# Changing a helical minibinder against a VanZ-like protein

A flat, oily surface offers a binder plenty to touch but little to hold it in register. That is the problem on this VanZ-like domain-containing protein from Desulfobacterales, where helices rich in aromatic and aliphatic side chains adjoin a proline- and glycine-rich loop whose polar groups are largely backbone.

Target sequence: MKRSLQYFFYYWFPVGLYGLLIFLLSSGPIPEGGPEFFQADKVAHFFIFAGLGALCLRTLNTTALGNKVLAVLLLSMVLSSGYGISDEIHQYFIPSRNSDILDALADICGSIAGVLVYWRIFIFRRGN

Starting binder, with 64 residues and two helices: MEEPLLRTFEAMFRALKAVLEARAYAEDAKKGGGDPKKARRAIYDAQLSLPEMVFVTAFPDAEQ

Here is the predicted structure of the unmutated complex.
């Protein structure tokens, strides 16, 4: 397998697939029998979008922007948060789904947390 | 690089399978042919599979 193909499938493809899976998971009906407590869905949103933020940073750090720490962090947060907001807007138009402003906030907070945690663990400590 | 790539593909496939199964169970439950609690559990499992995919992909040494 060519090295450029391995790079694409190791960095960019997981980001694209992750976004697609978020979209697919949010696109259909949710059966009755939902969570016993109000906040369970917010926790899922937080960690799912923390994952997206981390993947975005992981991939963007391999690009020419990787030398500009602030730019890479902010772009990762904006892309992940923006995807979360667009996904909540998408859910608003699905009759069997209820979109909530708190879901969008969980997406944003998760994205920021995921980017910062990944940066701290893998880039700051290793990149010295 | 091949072993981390293979683990990444495996995790992606697991996540894709979980999401597709969750959609299938939810659709069956909406049509009245399936168990809504099973469908809800499948959705929960799919939601967990996404952070797991990230851990395998982004934190390959954490499984050591």
């Amino acid at each position: 397998m060519k090295r450029s193909l391995q790079y694409f499938f190791y960095y960019w493809f997981p980001v694209g697939l992750y976004g697609l899976l978020i979209f697919l998971l949010s696109s259909g009906p949710i059966p009755e029998g939902g969570p016993e407590f109000f906040q369970a869905d917010k926790v899922a949103h937080f960690f799912i979008f923390a994952g997206l933020g981390a993947l975005c940073l992981r991939t963007l750090n391999t690009t020419a922007l990787g030398n500009k720490v602030l730019a890479v962090l902010l772009l990762s947060m904006v892309l992940s948060s923006g995807y979360g907001i667009s996904d909540e807007i998408h859910q608003y138009f699905i009759p069997s789904r209820n979109s909530d402003i708190l879901d969008a906030l969980a997406d944003i907070c998760g994205s920021i947390a995921g980017v910062l945690v990944y940066w701290r663990i893998f880039i700051f400590r290793r990149g010295n | 690089m091949e072993e981390p790539l293979l683990r990444t593909f495996e995790a992606m496939f697991r996540a894709l399978k979980a999401v597709l199964e969750a959609r299938a169970y939810a659709e069956d439950a909406k049509k009245g042919g399936g168990d809504p609690k099973k469908a809800r559990r499948a959705i929960y499992d799919a939601q967990l599979s996404l952070p797991e995919m990230v851990f395998v992909t982004a934190f390959p040494d954490a499984e050591q």

All structures and binding effects here are computed by a model, not measured. Each step is compared with the parent sequence, the best design up to that point. Target residues are marked as such, and all others belong to the binder.

## Thr57→Ile

With Thr57→Ile, the modelled interface improves. Thr57, in the second helix, lies against target Pro14 and Leu55, whereas isoleucine keeps only Pro14. The contacts do not explain the gain, though replacing a hydroxyl with hydrocarbon plausibly suits this oily patch. Ile57 joins the parent sequence.

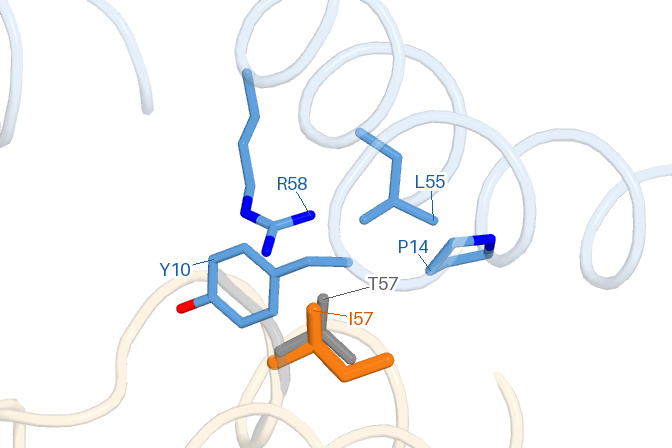
Thr57→Ile near target Tyr10, Pro14, Leu55 and Arg58, with the old side chain gray, the new one orange and target residues blue. Each close-up shows one of several predicted models, with close polar atoms joined by dashes; the text follows the consensus of the predictions, so the two can differ.

## Glu27→Arg and Lys30→Met

Glu27→Arg with Lys30→Met leaves predicted affinity about level. Both original residues reach from the first helix to Pro29 in the target loop. Methionine preserves that contact, probably much as lysine's hydrocarbon stem makes it, while Arg27 finds no lasting partner. Neither change is kept.

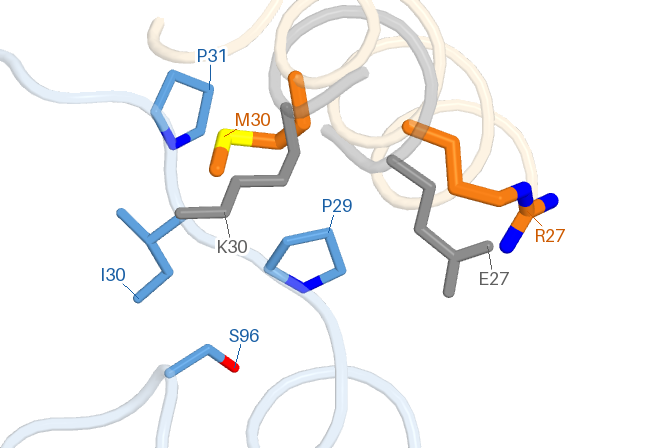
Glu27→Arg and Lys30→Met beside target Pro29, Ile30, Pro31 and Ser96.

## Thr8→Ile and Arg40→His

The predicted effect of Thr8→Ile and Arg40→His is neutral. In the first helix, Ile8 firms up threonine's glancing contact with target Tyr10. In the second, Arg40 rests on target Pro31 and Gly34 and hydrogen-bonds to the backbone of target Glu32. Histidine retains all this and adds a backbone bond to target Gly34, suggesting that another polar side chain can do arginine's job. The parent sequence stands.

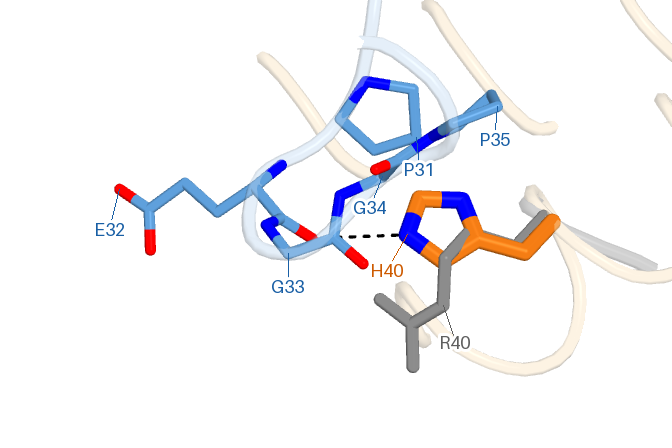
Arg40→His along the target loop from Pro31 to Pro35.

## Phe9→Ile and Val54→Ser

After Phe9→Ile and Val54→Ser, the design is about as likely to bind, by the model. Ile9 gives up the ring's contact with the target's own Phe9. Ser54 meets the same target residues as valine (Tyr18, Gly51 and Leu55), so a small polar group seems tolerable there. The pair is not adopted.

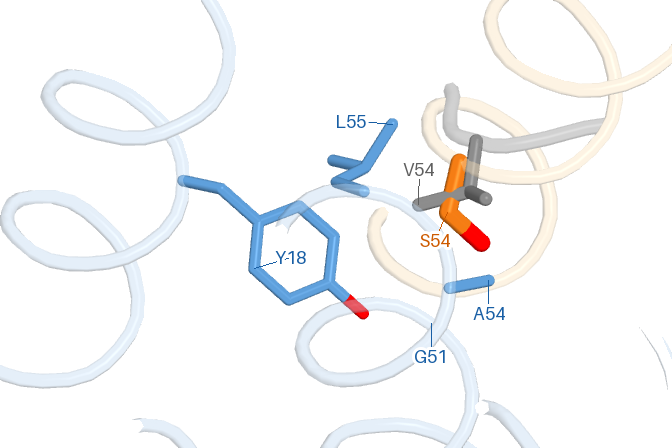
Val54→Ser facing target Tyr18, Gly51, Ala54 and Leu55.

## Ala22→Asn and Arg40→Glu

The modelled interface deteriorates with Ala22→Asn and Arg40→Glu. Position 22 only grazes target Leu25, before and after. Glu40, however, loses arginine's whole hold on the loop. A carboxylate cannot donate hydrogen bonds to backbone carbonyls and may be repelled by target Glu32, making it the likelier cause. Both changes are dropped.

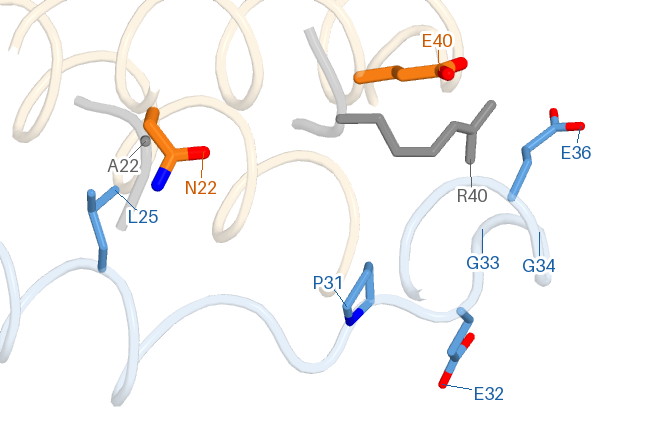
Ala22→Asn and Arg40→Glu with target Leu25, Pro31 to Gly34, and Glu36.

## Phe9→Leu and Pro51→Leu

Predicted affinity holds steady under Phe9→Leu and Pro51→Leu. Leu9, like Ile9, lets go of target Phe9. Leu51 settles against target Phe47 and Ile48, which proline only brushes, but neighbouring Leu50 loses target Ile48. Gains and losses may cancel, and the parent sequence stays.

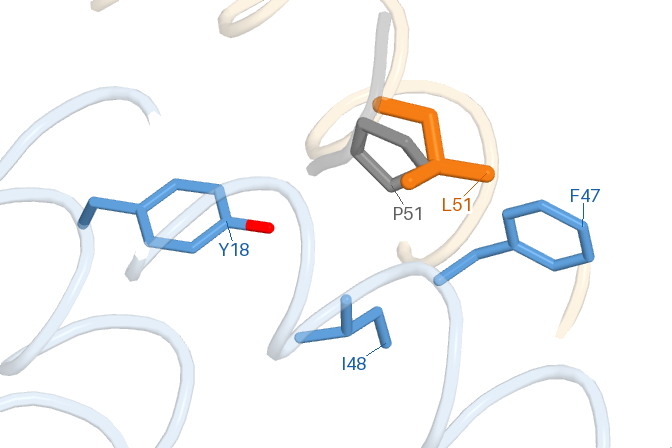
Pro51→Leu next to target Tyr18, Phe47 and Ile48.

## Ala15→Trp and Arg40→Thr

Ala15→Trp plus Arg40→Thr has a strongly negative predicted effect. Alanine scarcely reaches target Leu21, whereas tryptophan presses against it and target Tyr18. Meanwhile Met53 loses target Pro14 and Tyr18, which hints at crowding. The short Thr40 keeps target Gly34 but loses target Pro31 and the backbone hydrogen bond. Either change could be responsible, and both are discarded.

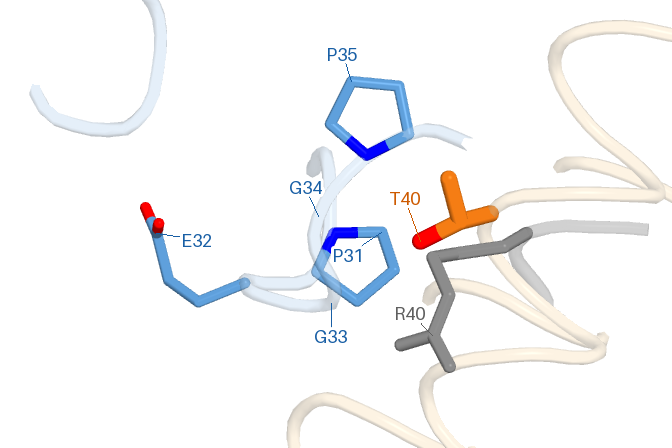
Arg40→Thr beside target loop residues Pro31 to Pro35.

## Lys30→Tyr and Pro60→Ala

Lys30→Tyr and Pro60→Ala make the design more likely to bind, by the model. Tyr30 keeps lysine's contact with target Pro29 and extends to target Ser96, and aromatic rings generally stack well on proline. Nearby, Arg23 gains hydrogen bonds to the backbone of target Leu25 and Pro29. Ala60 only skims target Tyr10, but replacing a proline with no steady contact may steady the second helix. The contributions cannot be separated, and both changes carry forward.

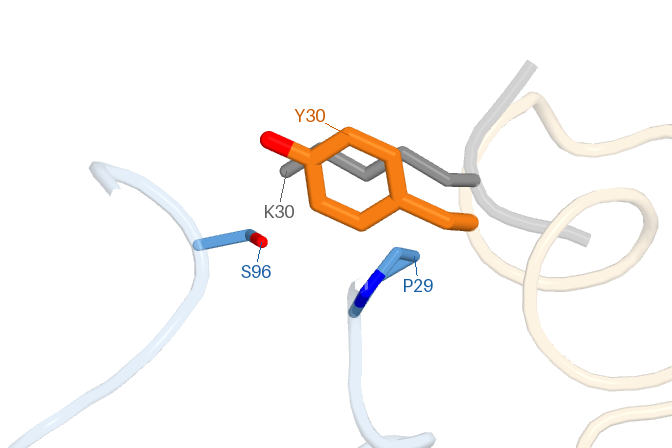
Lys30→Tyr with target Pro29 and Ser96.

## Met12→Gln and Ala39→Gly

Predicted affinity is higher with Met12→Gln and Ala39→Gly. Gln12 keeps methionine's contacts with target Pro14 and Leu17 but loses target Phe13, and Gly39 has a fainter contact with target Pro31 than alanine. These losses do not explain the result. The loop may sit differently, since Arg23 now lies against target Pro29 and bonds to the backbone of target Gly28. Both changes enter the parent sequence.

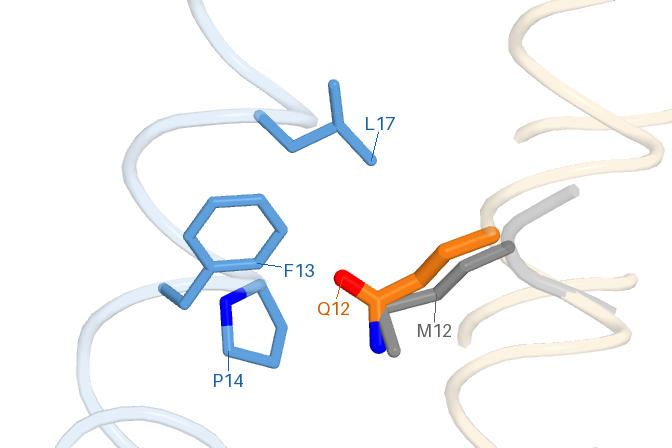
Met12→Gln near target Phe13, Pro14 and Leu17.

## Leu20→Tyr

Leu20→Tyr makes no clear difference to the modelled interface. Leucine hardly meets target Leu24, and tyrosine makes no consistent contact, so this first-helix position appears peripheral. Leu20 remains.

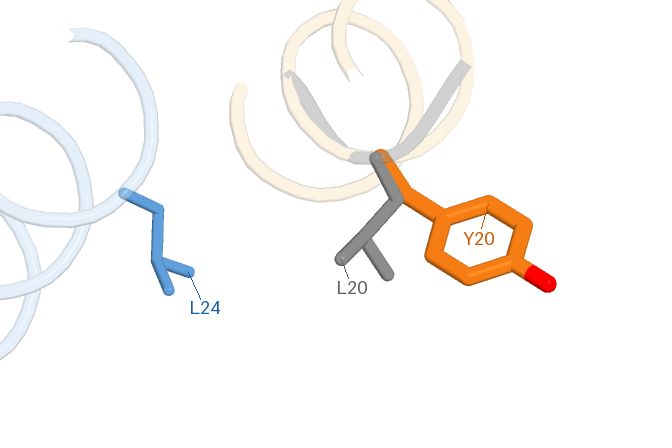
Leu20→Tyr near target Leu24.

## Ala26→Leu and Ala46→Met

With Ala26→Leu and Ala46→Met, predicted affinity is lower. Leu26 meets target Pro31 just as alanine does, and Met46 strengthens a marginal contact with target Leu25. However, Arg23 loses target Gly28, hydrogen bond included, and Val19 loses target Leu24. The added bulk may push the first helix away. The alanines stay.

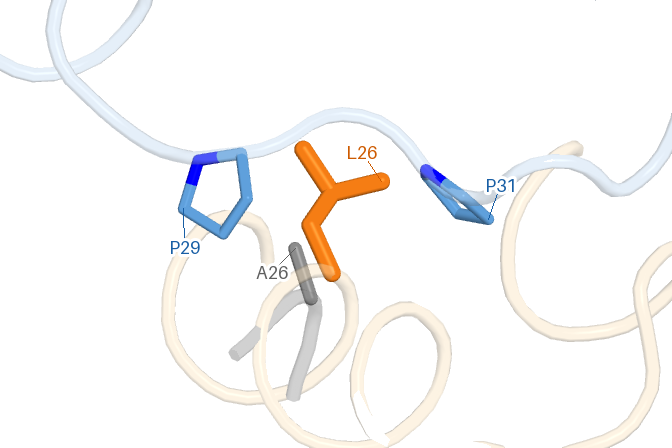
Ala26→Leu beside target Pro29 and Pro31.

## Leu16→Trp and Arg23→Ile

The predicted effect is negative for Leu16→Trp with Arg23→Ile. Trp16 reaches only target Leu21, as leucine does. Ile23 keeps target Leu24, but its hydrocarbon side chain cannot replace arginine's hydrogen bonds to the backbone of target Gly28 and Pro29. That loss is the likelier explanation, though the tryptophan may contribute. Neither is retained.

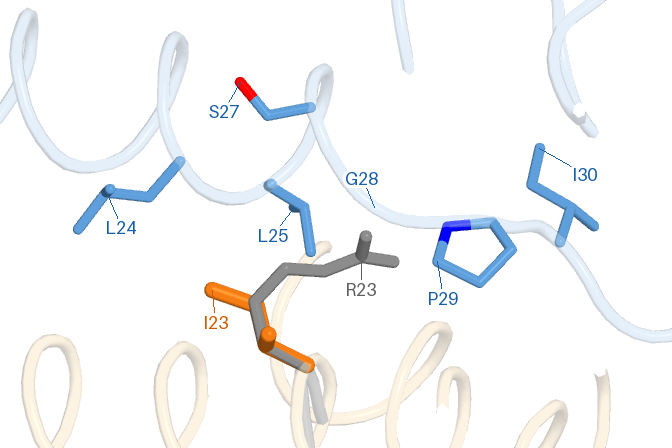
Arg23→Ile with target Leu24, Leu25 and Ser27 to Ile30.

## Leu5→Phe and Val54→Pro

Leu5→Phe and Val54→Pro leave the design less likely to bind, by the model. Leu5 touches target Phe9 and Tyr10, while Phe5 keeps only Tyr10. Pro54 retains valine's partners, as serine does, but lacks the backbone NH that a helix relies on and may distort it. Arg23 also loses its bond to target Gly28. The parent sequence is unchanged.

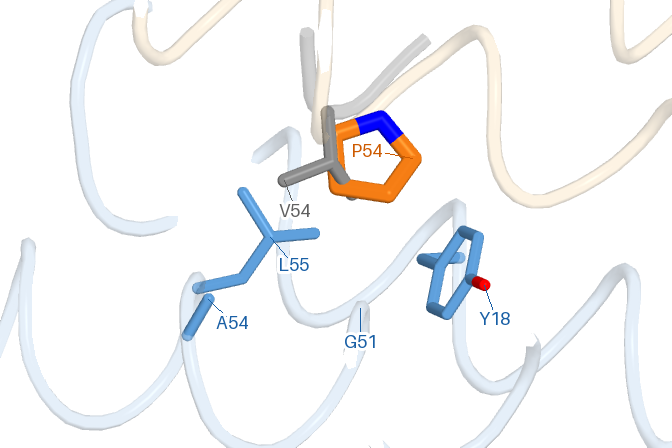
Val54→Pro facing target Tyr18, Gly51, Ala54 and Leu55.

## Tyr30→Trp and Lys37→Phe

For Tyr30→Trp and Lys37→Phe, the predicted effect is negligible. Tryptophan covers target Pro29 and Ser96 as tyrosine does, so either ring seems adequate. Phe37 reaches target Pro35, where lysine has no stable contact, without evident benefit. The pair is set aside.

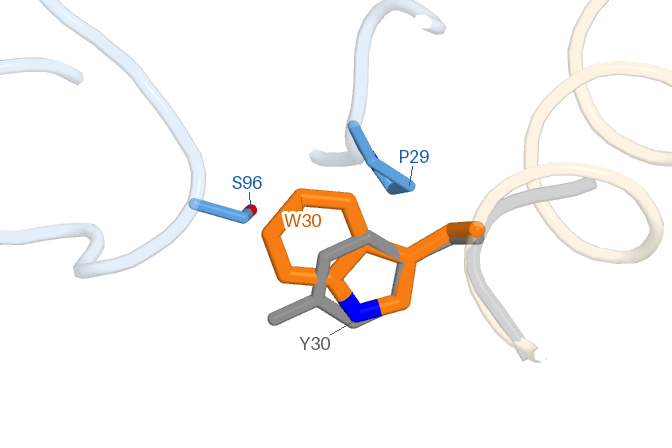
Tyr30→Trp with target Pro29 and Ser96.

## Arg40→Phe and Gln64→His

Under Arg40→Phe and Gln64→His, the modelled interface deteriorates. Phe40 finds target Phe37 but forfeits arginine's hydrogen bonds to the backbone of target Pro31 and Glu32. At the binder's tail, His64 loses glutamine's hydrogen bond to target Tyr10 and only grazes target Arg126. Either polar loss could matter, and both changes are dropped.

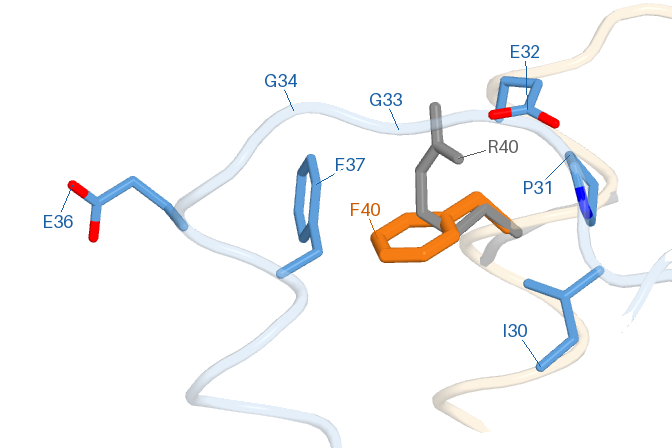
Arg40→Phe with target Ile30 to Gly34, Glu36 and Phe37.

## Thr8→Ser and Lys31→Tyr

Thr8→Ser together with Lys31→Tyr gives higher predicted affinity. Ser8 sits more firmly against target Tyr10 than threonine does. Tyr31 replaces a lysine with no steady partner and joins Tyr30 on target Pro29. Because Ile8 also reaches target Tyr10 without a net gain, the new ring is the more plausible contributor, though it is never tested alone. Both changes are kept.

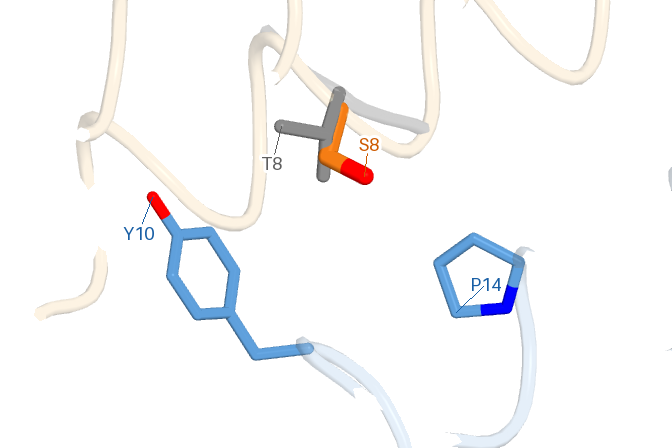
Thr8→Ser near target Tyr10 and Pro14.

## The resulting design

The best design carries Thr8→Ser, Met12→Gln, Lys30→Tyr, Lys31→Tyr, Ala39→Gly, Thr57→Ile and Pro60→Ala. Its modelled interface is far better than the starting one and is predicted with confidence.

Final sequence: MEEPLLRSFEAQFRALKAVLEARAYAEDAYYGGGDPKKGRRAIYDAQLSLPEMVFVIAFADAEQ

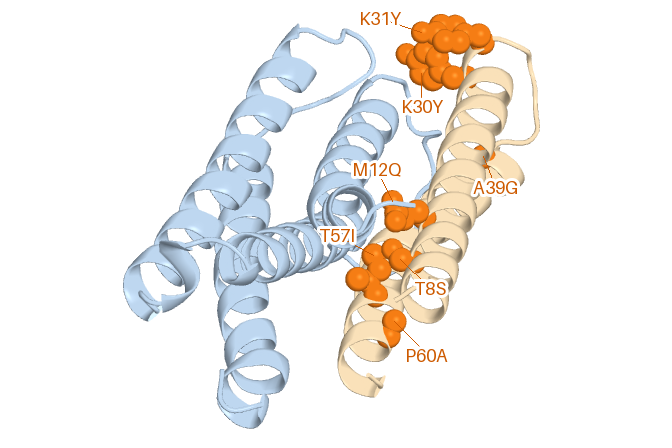
The final complex, with the target pale blue, the binder pale orange and side chains that differ from the start shown as orange spheres.

## What this target wants

Along the target helices, the predictions favor moderately sized hydrophobic side chains. Leu16 and Val19 cover target Leu21, while Leu50, Met53, Val54 and Ile57 span the patch around target Pro14 and Tyr18. Leu5 sits by target Phe9 and Tyr10, and Asp61 borders the patch with a salt bridge to target Arg58. Some polarity fits, as with Gln12 or Ser54, and position 9 appears not to need its ring.

At the target loop, the predictions favor aromatic rings at 30 and 31 against target Pro29, and side chains that hydrogen-bond to the backbone: arginine at 23, and arginine or histidine at 40.

They disfavor losing those hydrogen bonds, adding bulk at 15, 26 or 46, and placing proline at 54. These warnings all come from paired changes, so the role of each position remains an inference.